Side-chain swaps in an antibody Fv against a Vagococcus helix-turn-helix protein

The target, a helix-turn-helix domain-containing protein from Vagococcus: MFELENDFSWKIRQKRAKQMLTKEEASSCIGISRRTYSLVETGQLNKVTRTVYEKLVNWLLDDKEAI

The starting Fv: VH: EVQLVESGGGLVKPGGSLKLSCAASGFTFSSYFMSWVRQTPEKRLEWVAMINPDGSYIYYPDSVKGRFTISRDNAKNTLYLQMSSLRSEDTAMYYCARFTRGIGFAYWGQGTLVTVSS VL: DIQMTQSPASQSASLGESVTITCLASQTIDYGLAWYQQKPGKSPQLLIYAADNLVDGVPSRFSGSGSGTKFSFKISSLQAEDFVSYYCQQADDSPRTFGGGTKLEIK

In silico complex, binder last:
């Protein structure tokens, strides 16, 4: 299990808002469930699997405008 | 240049069905979320469907869920809206729109009119 | 669903004046808000995204501000072509929802 940094939920929330994505659309882009996304964004989930962690970090680092 | 051209609108009786198409060009269609947005005669704008690039994510608001089906054919660069069980409140101009991540819905077609009337 | 309350529904103004349009969200949407212009007979045109970012090519007389639940859209130095309709839209949660619109009319 990977522990998320204290500011991870804030970074996720800020990127989603800047990208004009709904929570459902963001979870689709990341490839995780809507429920998992919501728990991460609200800070209620701070430990995740390696797969979920890599998907979140890859999304945070992605600058592409398509999708 | 990005172009979206809707077609398939027309007059239909309540309870009827209609399929709208949106021909896309000037961009890699298969890479983008696409949406249908309608504007009622009262000028209210309503988001009616969203589909991701490979069709694995689809969303409908409750007002059309179960009656409308969004789909896409990435080989033909075409977006579709199958409408069934049409009601008079579905009368609207239907727009195809492309979502651009980090901006939003910057590209819209000119619309196709759907009139549901007895 | 997130309700967007847009005011006023209509506004009269003269060339060269400034106007402000307001949208209130029924819950926080951070800054996931867009502003559109719609000319008669045309599709909506995105002007502002993420509350305060102008789309490339949009004149600088258009601006947006706000976060959370209260958002403002301002047009400074009104031009003749600005007397059309404007809409806000939230993009925080599905379904995306629009404000009721504001029709800007020339005095």
């Amino acid at each position: 299990m990977f522990e998320l940094e204290n500011d991870f939920s804030w970074k996720i929330r800020q990127k989603r808002a800047k990208q004009m994505l709904t929570k459902e659309e963001a979870s689709s882009c990341i490839g995780i469930s809507r429920r998992t996304y919501s728990l991460v964004e609200t800070g209620q989930l701070n430990k995740v699997t390696r797969t979920v962690y890599e998907k979140l970090v890859n999304w945070l680092l992605d600058d592409k405008e398509a999708i | 240049e990005v172009q979206l051209v809707e077609s398939g609108g027309g007059l239909v009786k309540p309870g009827g069905s209609l399929k709208l198409s949106c021909a896309a060009s000037g961009f890699t269609f298969s890479s983008y979320f696409m949406s249908w947005v309608r504007q009622t005669p009262e000028k209210r704008l309503e988001w009616v469907a969203m589909i991701n690039p490979d069709g694995s994510y689809i969303y409908y608001p409750d007002s059309v869920k179960g009656r409308f089906t969004i789909s896409r054919d990435n080989a033909k660069n075409t977006l579709y809206l199958q409408m069934s069980s049409l009601r008079s409140e579905d009368t609207a101009m239907y727009y195809c729109a492309r979502f651009t991540r980090g901006i939003g819905f910057a590209y819209w077609g000119q619309g196709t009119l759907v009139t549901v009337s007895s | 669903d997130i309700q967007m309350t847009q005011s006023p529904a209509s506004q009269s103004a003269s060339l060269g004046e400034s106007v402000t349009i307001t949208c209130l969200a029924s819950q926080t949407i951070d800054y996931g808000l867009a502003w559109y212009q719609q000319k008669p007979g045309k599709s909506p045109q995105l002007l502002i995204y993420a509350a305060d970012n102008l789309v490339d090519g949009v004149p600088s007389r258009f601006s947006g501000s706000g976060s959370g639940t209260k958002f403002s859209f301002k047009i400074s130095s009104l031009q003749a072509e600005d007397f059309v309709s404007y809409y806000c839209q939230q993009a925080d949660d599905s379904p995306r929802t629009f404000g009721g619109g504001t029709k800007l009319e020339i005095k």

The site centred on the target's Met20–Thr22 loop and its flanking helices, extending to Arg34 and the tail from Asp62 to Ile67. VL faced the loop and the basic Arg13, Arg16, Lys23 and Arg34, while VH covered Gln19, Leu21, the Glu24–Cys29 stretch and the tail. Both chains met Met20 and Glu25.

Binder residues are labelled VH or VL and numbered sequentially along each chain; unlabelled residues are the target's. Each design was made from, and compared with, the best so far, called the incumbent. All structures and outcomes were computed, and none was confirmed by experiment.

1. VH F33W was evaluated for its effect on binding, and the prediction was neutral. The larger CDR-H1 ring still lay against Glu25 and Cys29 but left Ile67. VH Tyr59 took over hydrogen bonding to Ser28 from VH Asn52, suggesting an even trade. The starting Fv remained the incumbent.

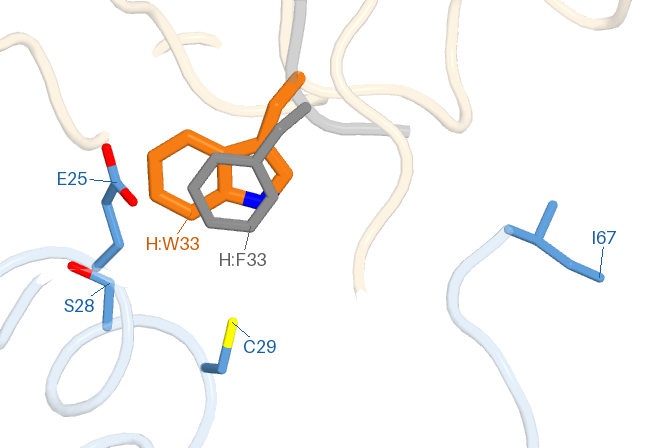
VH F33W, old side chain gray and new orange, with target Glu25, Ser28, Cys29 and Ile67 in blue. Each close-up shows one of several predicted models, with close polar atoms joined by dashes; some don't hold up in repeat predictions, and the text doesn't count them.

2. The binder was modified through VH P53V and T100S, and its predicted affinity held steady. Neither proline nor valine at VH 53 in CDR-H2 engaged the target consistently, and VH 100 in CDR-H3 only grazed Glu65 either way. Neither swap was kept.

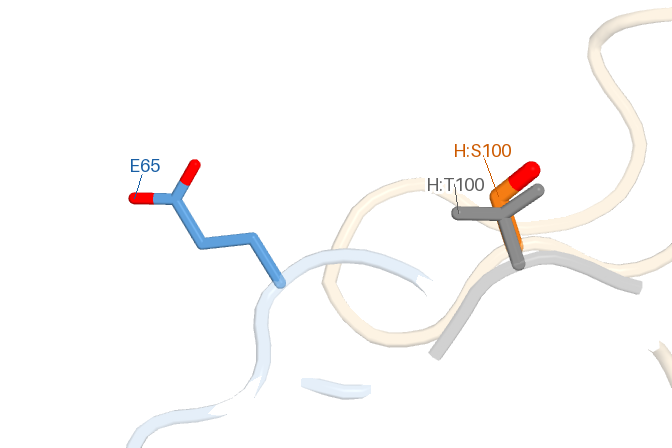
VH T100S with target Glu65.

3. With VL D30H, A91F and R96Y, predicted binding worsened sharply. VL Asp30 had paired with Arg13, VL Ala91 had sat against Met20, and VL Arg96 had bridged to Glu25 while hydrogen bonding to the Met20 backbone. The design could not be placed reliably and was dropped. Lost charge pairs and crowding at the loop were both plausible causes.

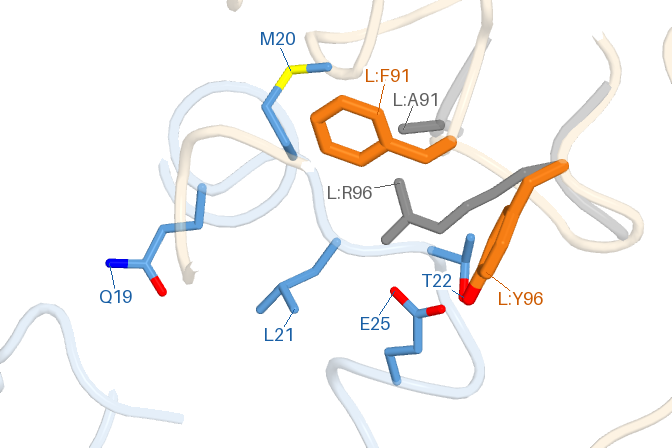
VL R96Y and A91F, laid onto the earlier design's pose, with target Met20, Thr22 and Glu25.

4. The modelled outcome of VH F99Y with VL R96I was a large loss. VH Phe99 had covered Met20 and Leu21, a greasy patch where a hydroxyl might fit poorly, and isoleucine could not reproduce the salt bridge from VL Arg96 to Glu25. No trustworthy complex emerged to test either idea, and the incumbent stood.

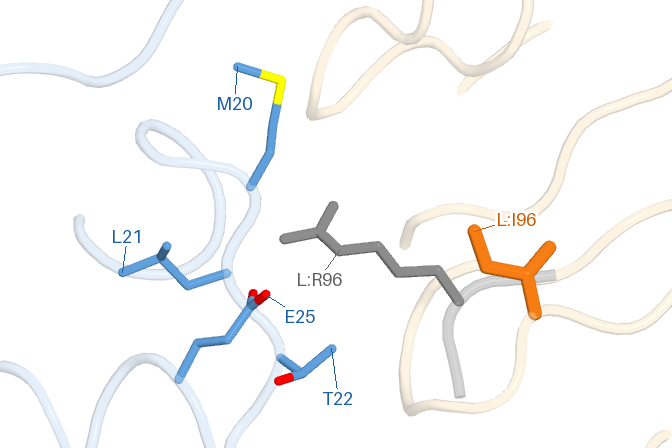
VL R96I with target Met20, Leu21, Thr22 and Glu25.

5. Adding VH F33R and R101W was expected to weaken binding. VH Arg33 kept Glu25 but left Cys29 and Ile67. In CDR-H3, VH Trp101 rested on Gln19, Leu21 and Cys29, without the arginine's salt bridge to Asp62 or its hydrogen bonds to the tail backbone. Releasing the tail probably hurt, and both swaps were discarded.

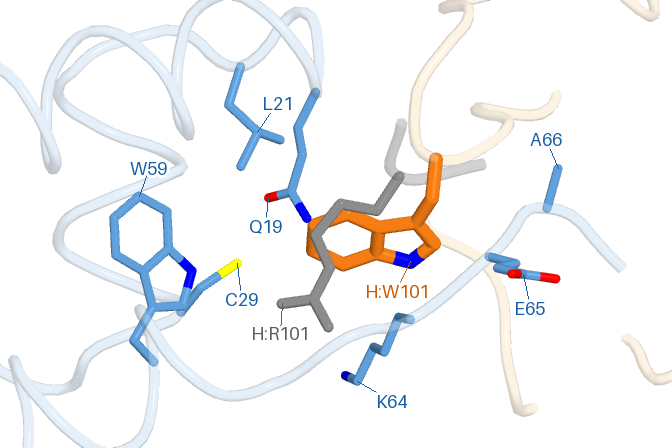
VH R101W with target Gln19, Leu21, Cys29, Lys64 and Glu65.

6. With VL Y31G in place, the incumbent was predicted to be far outperformed. The CDR-L1 tyrosine had hydrogen bonded to Gln14 and leaned on Ala17; glycine merely brushed Ala17. Neighbouring VL Asp30 gained a salt bridge to Arg16, though it also neared the like-charged Glu41. Removing the ring, or freeing the backbone, may have let the loop settle better. This became the incumbent.

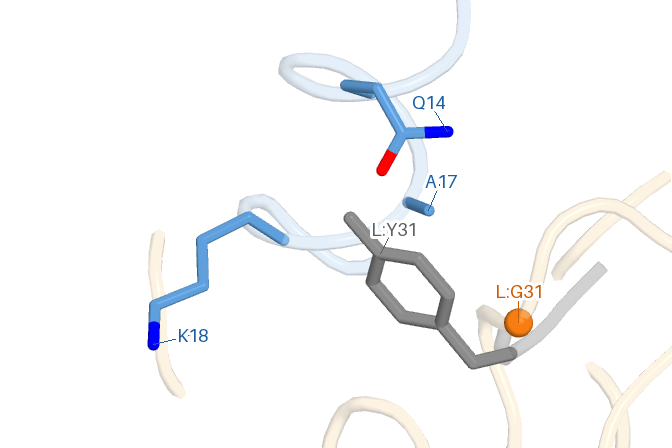
VL Y31G with target Gln14, Ala17 and Lys18.

7. VH Y32Q with VL Y49D and S94E was evaluated, and the prediction was strongly unfavorable. VH Tyr32 had touched Ala66, framework VL Tyr49 had flanked Met20, and VL Ser94 had hydrogen bonded to Thr22. Carboxylates beside hydrophobic Met20 and acidic Glu24 and Glu25 could have been costly, but the pose was too uncertain to tell. Nothing was kept.

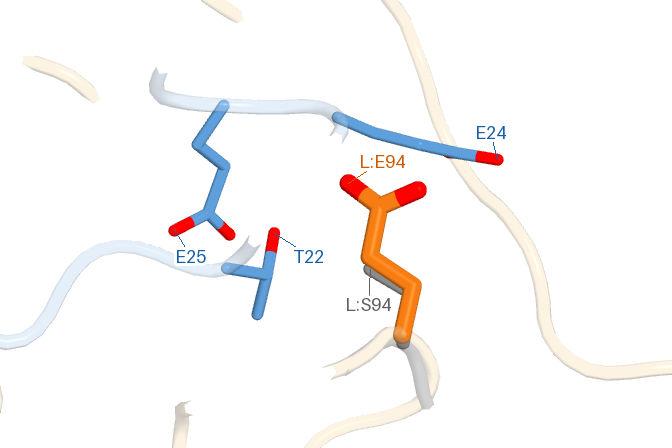
VL S94E, laid onto the earlier design's pose, with target Thr22, Glu24 and Glu25.

8. The Fv was altered through VH Y57D and VL L33N, and its computed affinity stayed about level. In CDR-H2, aspartate exchanged the tyrosine's spread over Glu24, Glu25 and Ser28 for a hydrogen bond to Ser28, while VH Tyr59 reached Glu25, perhaps compensating. VL 33 stayed at the fringe of Met20. The incumbent was retained.

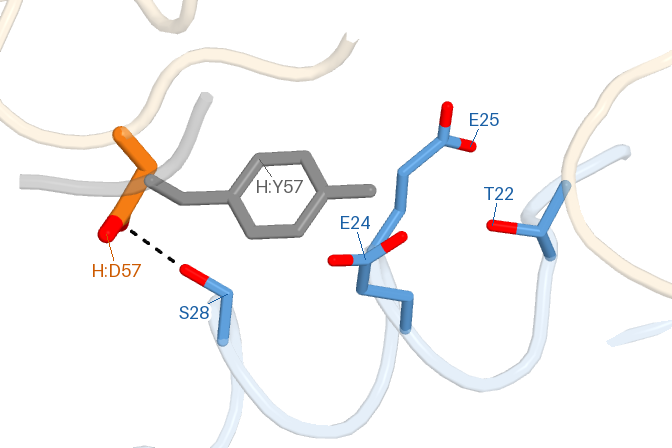
VH Y57D with target Thr22, Glu24, Glu25 and Ser28.

9. With VL D30N, G32V and S94D, modelled binding improved. VL Asn30 gave up salt bridges to Arg13 and Arg16, but hydrogen bonded to the Arg13 backbone and removed the like charge near Glu41. VL Val32 packed against Ala17 and Met20, which glycine had hardly reached. VL Asp94 kept the hydrogen bond to Thr22 and added packing there, despite nearby Glu25. Better hydrophobic cover may have helped, though no swap was isolated. All three were carried forward.

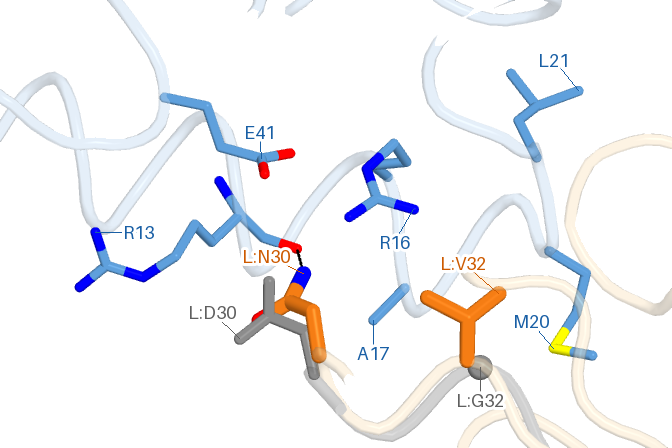
VL D30N and G32V with target Arg13, Arg16, Ala17, Met20 and Glu41.

10. The predicted outcome of VH F33W with VL G31F was essentially no change. VH Phe33 by now lay only against Ile67, and tryptophan added Glu25 and Cys29. VL Phe31 put a ring back on Gln14 and Ala17, while VH Gly102 lost its backbone hydrogen bond to Gln19. Gains and costs may have cancelled, and the pair was not adopted.

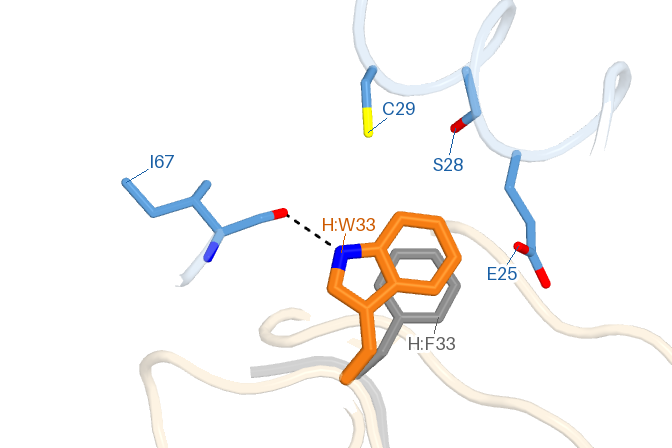
VH F33W with target Glu25, Ser28, Cys29 and Ile67.

11. Adding VL G31F alone was predicted to make binding weaker. The ring again met Gln14 and Ala17, but VL Asn30 lost Arg13 and VH Arg101 lost its hydrogen bond to Gln19. As with tyrosine, bulk here seemed to disturb better contacts, which suggested that VH Trp33 had offset a penalty in design 10. Glycine stayed.

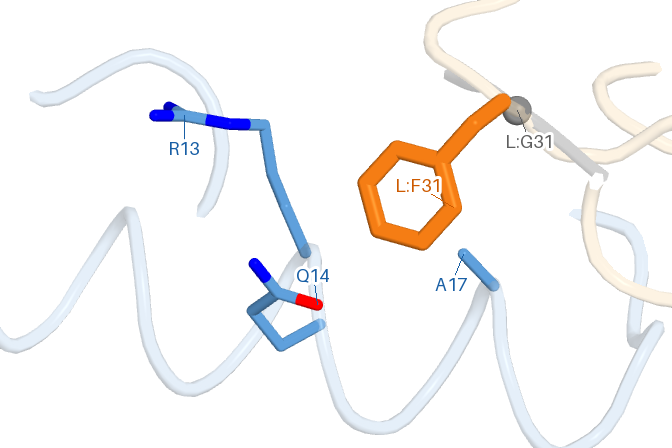
VL G31F with target Arg13, Gln14 and Ala17.

12. Once VH F33W and I103S went in, the incumbent was predicted to be outperformed. VH Trp33 traded Ile67 for Glu25 and Cys29, and VH Arg101 also shifted its packing from Ile67 to Cys29. VH 103 in CDR-H3 skimmed Lys18 and Met20 before and after. The broad indole may have suited the helix face, but it had been neutral in design 1, so the serine or the revised VL could also have mattered. Both swaps were kept.

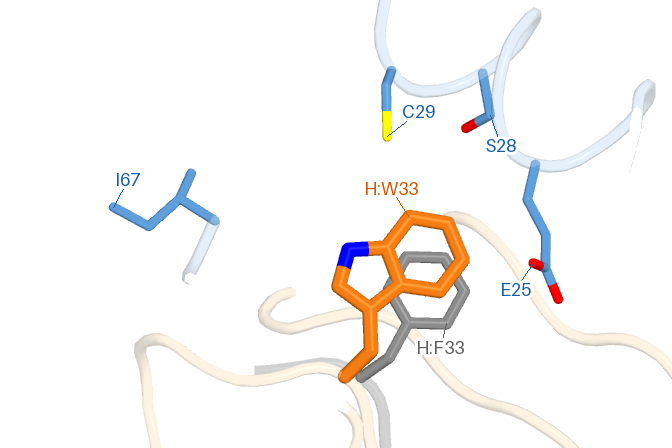
VH F33W with target Glu25, Ser28, Cys29 and Ile67.

13. VL L33I was assessed, and the computed effect on binding was neutral. Either isomer at this CDR-L1 position made only glancing contact with Met20, as asparagine had. Leucine stayed.

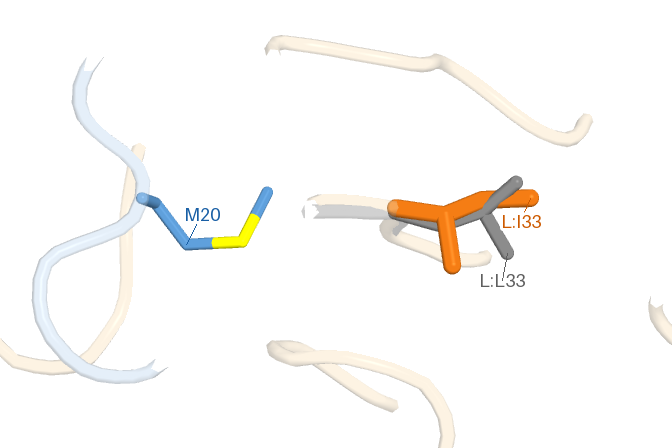
VL L33I with target Met20.

14. The binder was modified through VL D94L, and its predicted affinity fell. Leucine in CDR-L3 lay against Thr22 and Glu24 and removed the like charge near Glu25, but could not hydrogen bond to Thr22 as serine and aspartate had. That bond apparently outweighed the repulsion, and aspartate was retained.

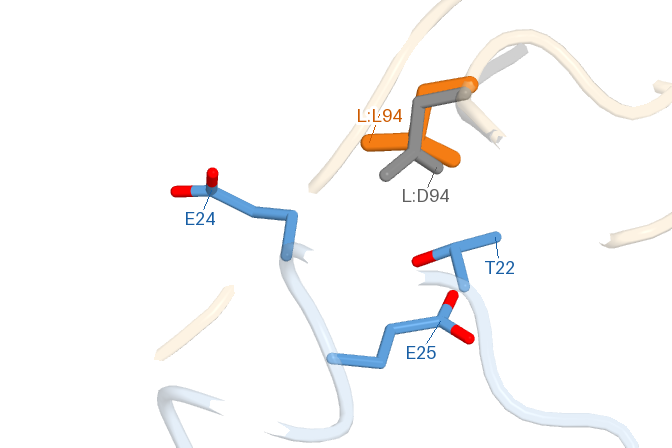
VL D94L with target Thr22, Glu24 and Glu25.

15. With VH R101D, computed binding worsened. Arginine had stretched across Gln19, Cys29 and Glu65 and hydrogen bonded to the tail backbone; aspartate scarcely reached Gln19 and Lys64. VH Ser31 and VH Tyr32 lost the tail too. A short acid seemed ill suited to this acid-rich segment, and the incumbent stood.

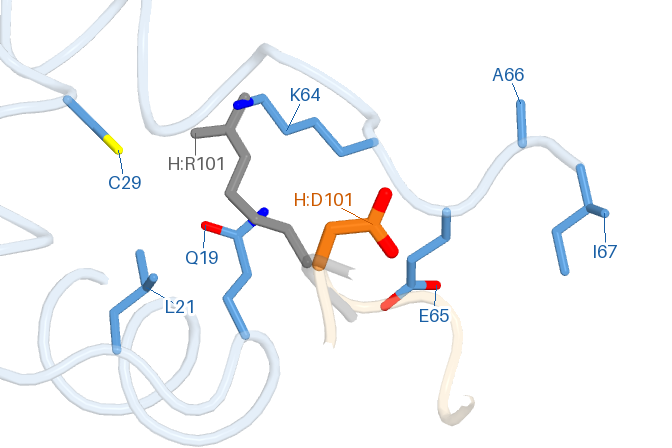
VH R101D with target Gln19, Cys29, Lys64, Glu65 and Ile67.

16. The modelled outcome of VH Y32W together with R101D was a large loss. VH Trp32 added Ile67 to the tyrosine's contact with Ala66, but VH Asp101 made no lasting contact and VH Trp33 slipped off Cys29. Set against design 15, the larger CDR-H1 ring appeared to deepen the damage. Both swaps were dropped.

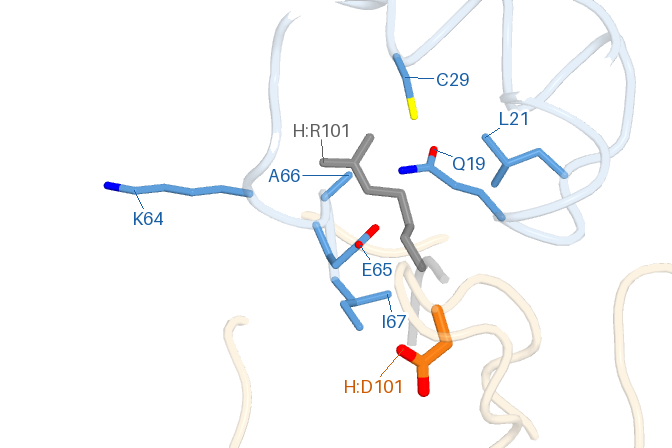
VH R101D with target Gln19, Cys29, Glu65, Ala66 and Ile67.

17. Adding VH R98K was expected to make binding little different. Neither residue, at the base of CDR-H3, held any persistent contact with the target, and the charge was conserved. Arginine stayed.

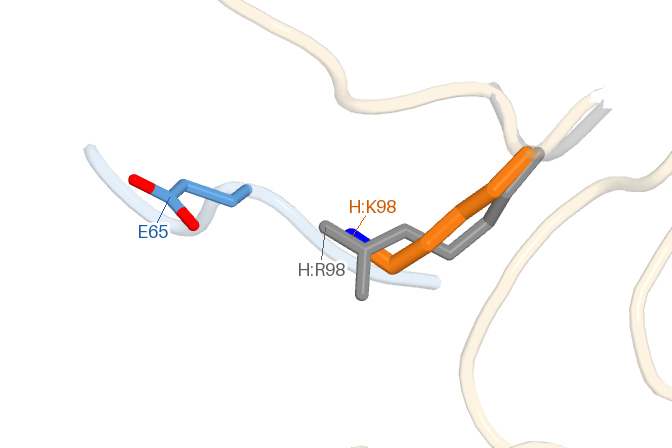
VH R98K with target Glu65.

18. Against VH Y32H with VL A34F and A91M, the incumbent was predicted to be much the better binder. VH His32 kept Ala66, and VL Phe34 pressed on Ala17 and Met20 where alanine had only brushed Met20. VL Met91 still touched Met20, but its backbone bonded to Arg16 instead of Thr22. The pose shifted and VH Phe99 lost Leu21, suggesting an overfilled pocket around Met20. None was kept.

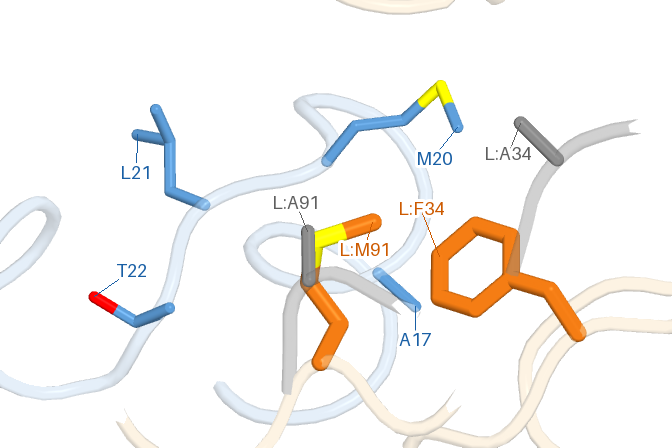
VL A91M and A34F with target Ala17, Met20, Leu21 and Thr22.

Design 12 was the best overall and was predicted to bind far better than the start. It carried VH F33W and I103S with VL D30N, Y31G, G32V and S94D.

Its sequence: VH: EVQLVESGGGLVKPGGSLKLSCAASGFTFSSYWMSWVRQTPEKRLEWVAMINPDGSYIYYPDSVKGRFTISRDNAKNTLYLQMSSLRSEDTAMYYCARFTRGSGFAYWGQGTLVTVSS VL: DIQMTQSPASQSASLGESVTITCLASQTINGVLAWYQQKPGKSPQLLIYAADNLVDGVPSRFSGSGSGTKFSFKISSLQAEDFVSYYCQQADDDPRTFGGGTKLEIK

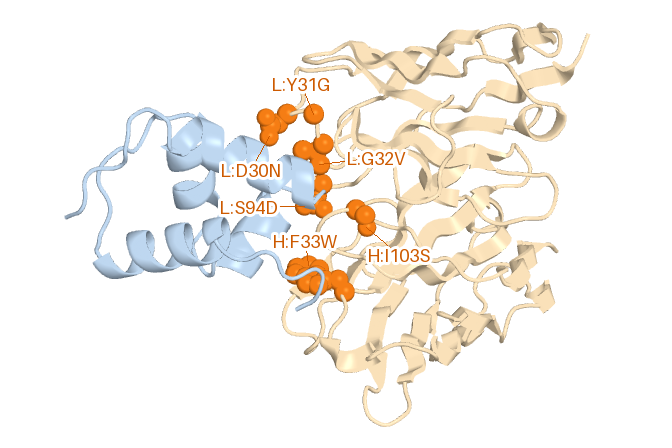
The final complex, target pale blue and binder pale orange, with side chains that differ from the start as orange spheres.

The predictions favored a snug hydrophobic enclosure for Met20, built from VH Phe99, VL Val32, VL Tyr49 and a small VL Ala91. Around it they favored complementary polar groups: VL Arg96 for Glu25 and the Met20 backbone, VL Asp92 for Arg16 and Lys23, VL Asp93 for Arg34, and a short hydrogen-bonding residue at VL 94 for Thr22. VL 92 and 93 were never varied, so their roles rested on the structures alone. CDR-L1 did best with glycine at VL 31 beside a neutral VL Asn30. On the other side, the preference was for a long, basic VH Arg101 to hold the tail and, in the final context, VH Trp33 over Glu25 and Cys29.

The predictions argued against an aromatic ring at VL 31, leucine at VL 94 and aspartate at VH 101. Replacing VL Arg96, enlarging VL Ala34 or VL Ala91, and putting an acid beside Met20 also looked best avoided, although each was tried only alongside other swaps.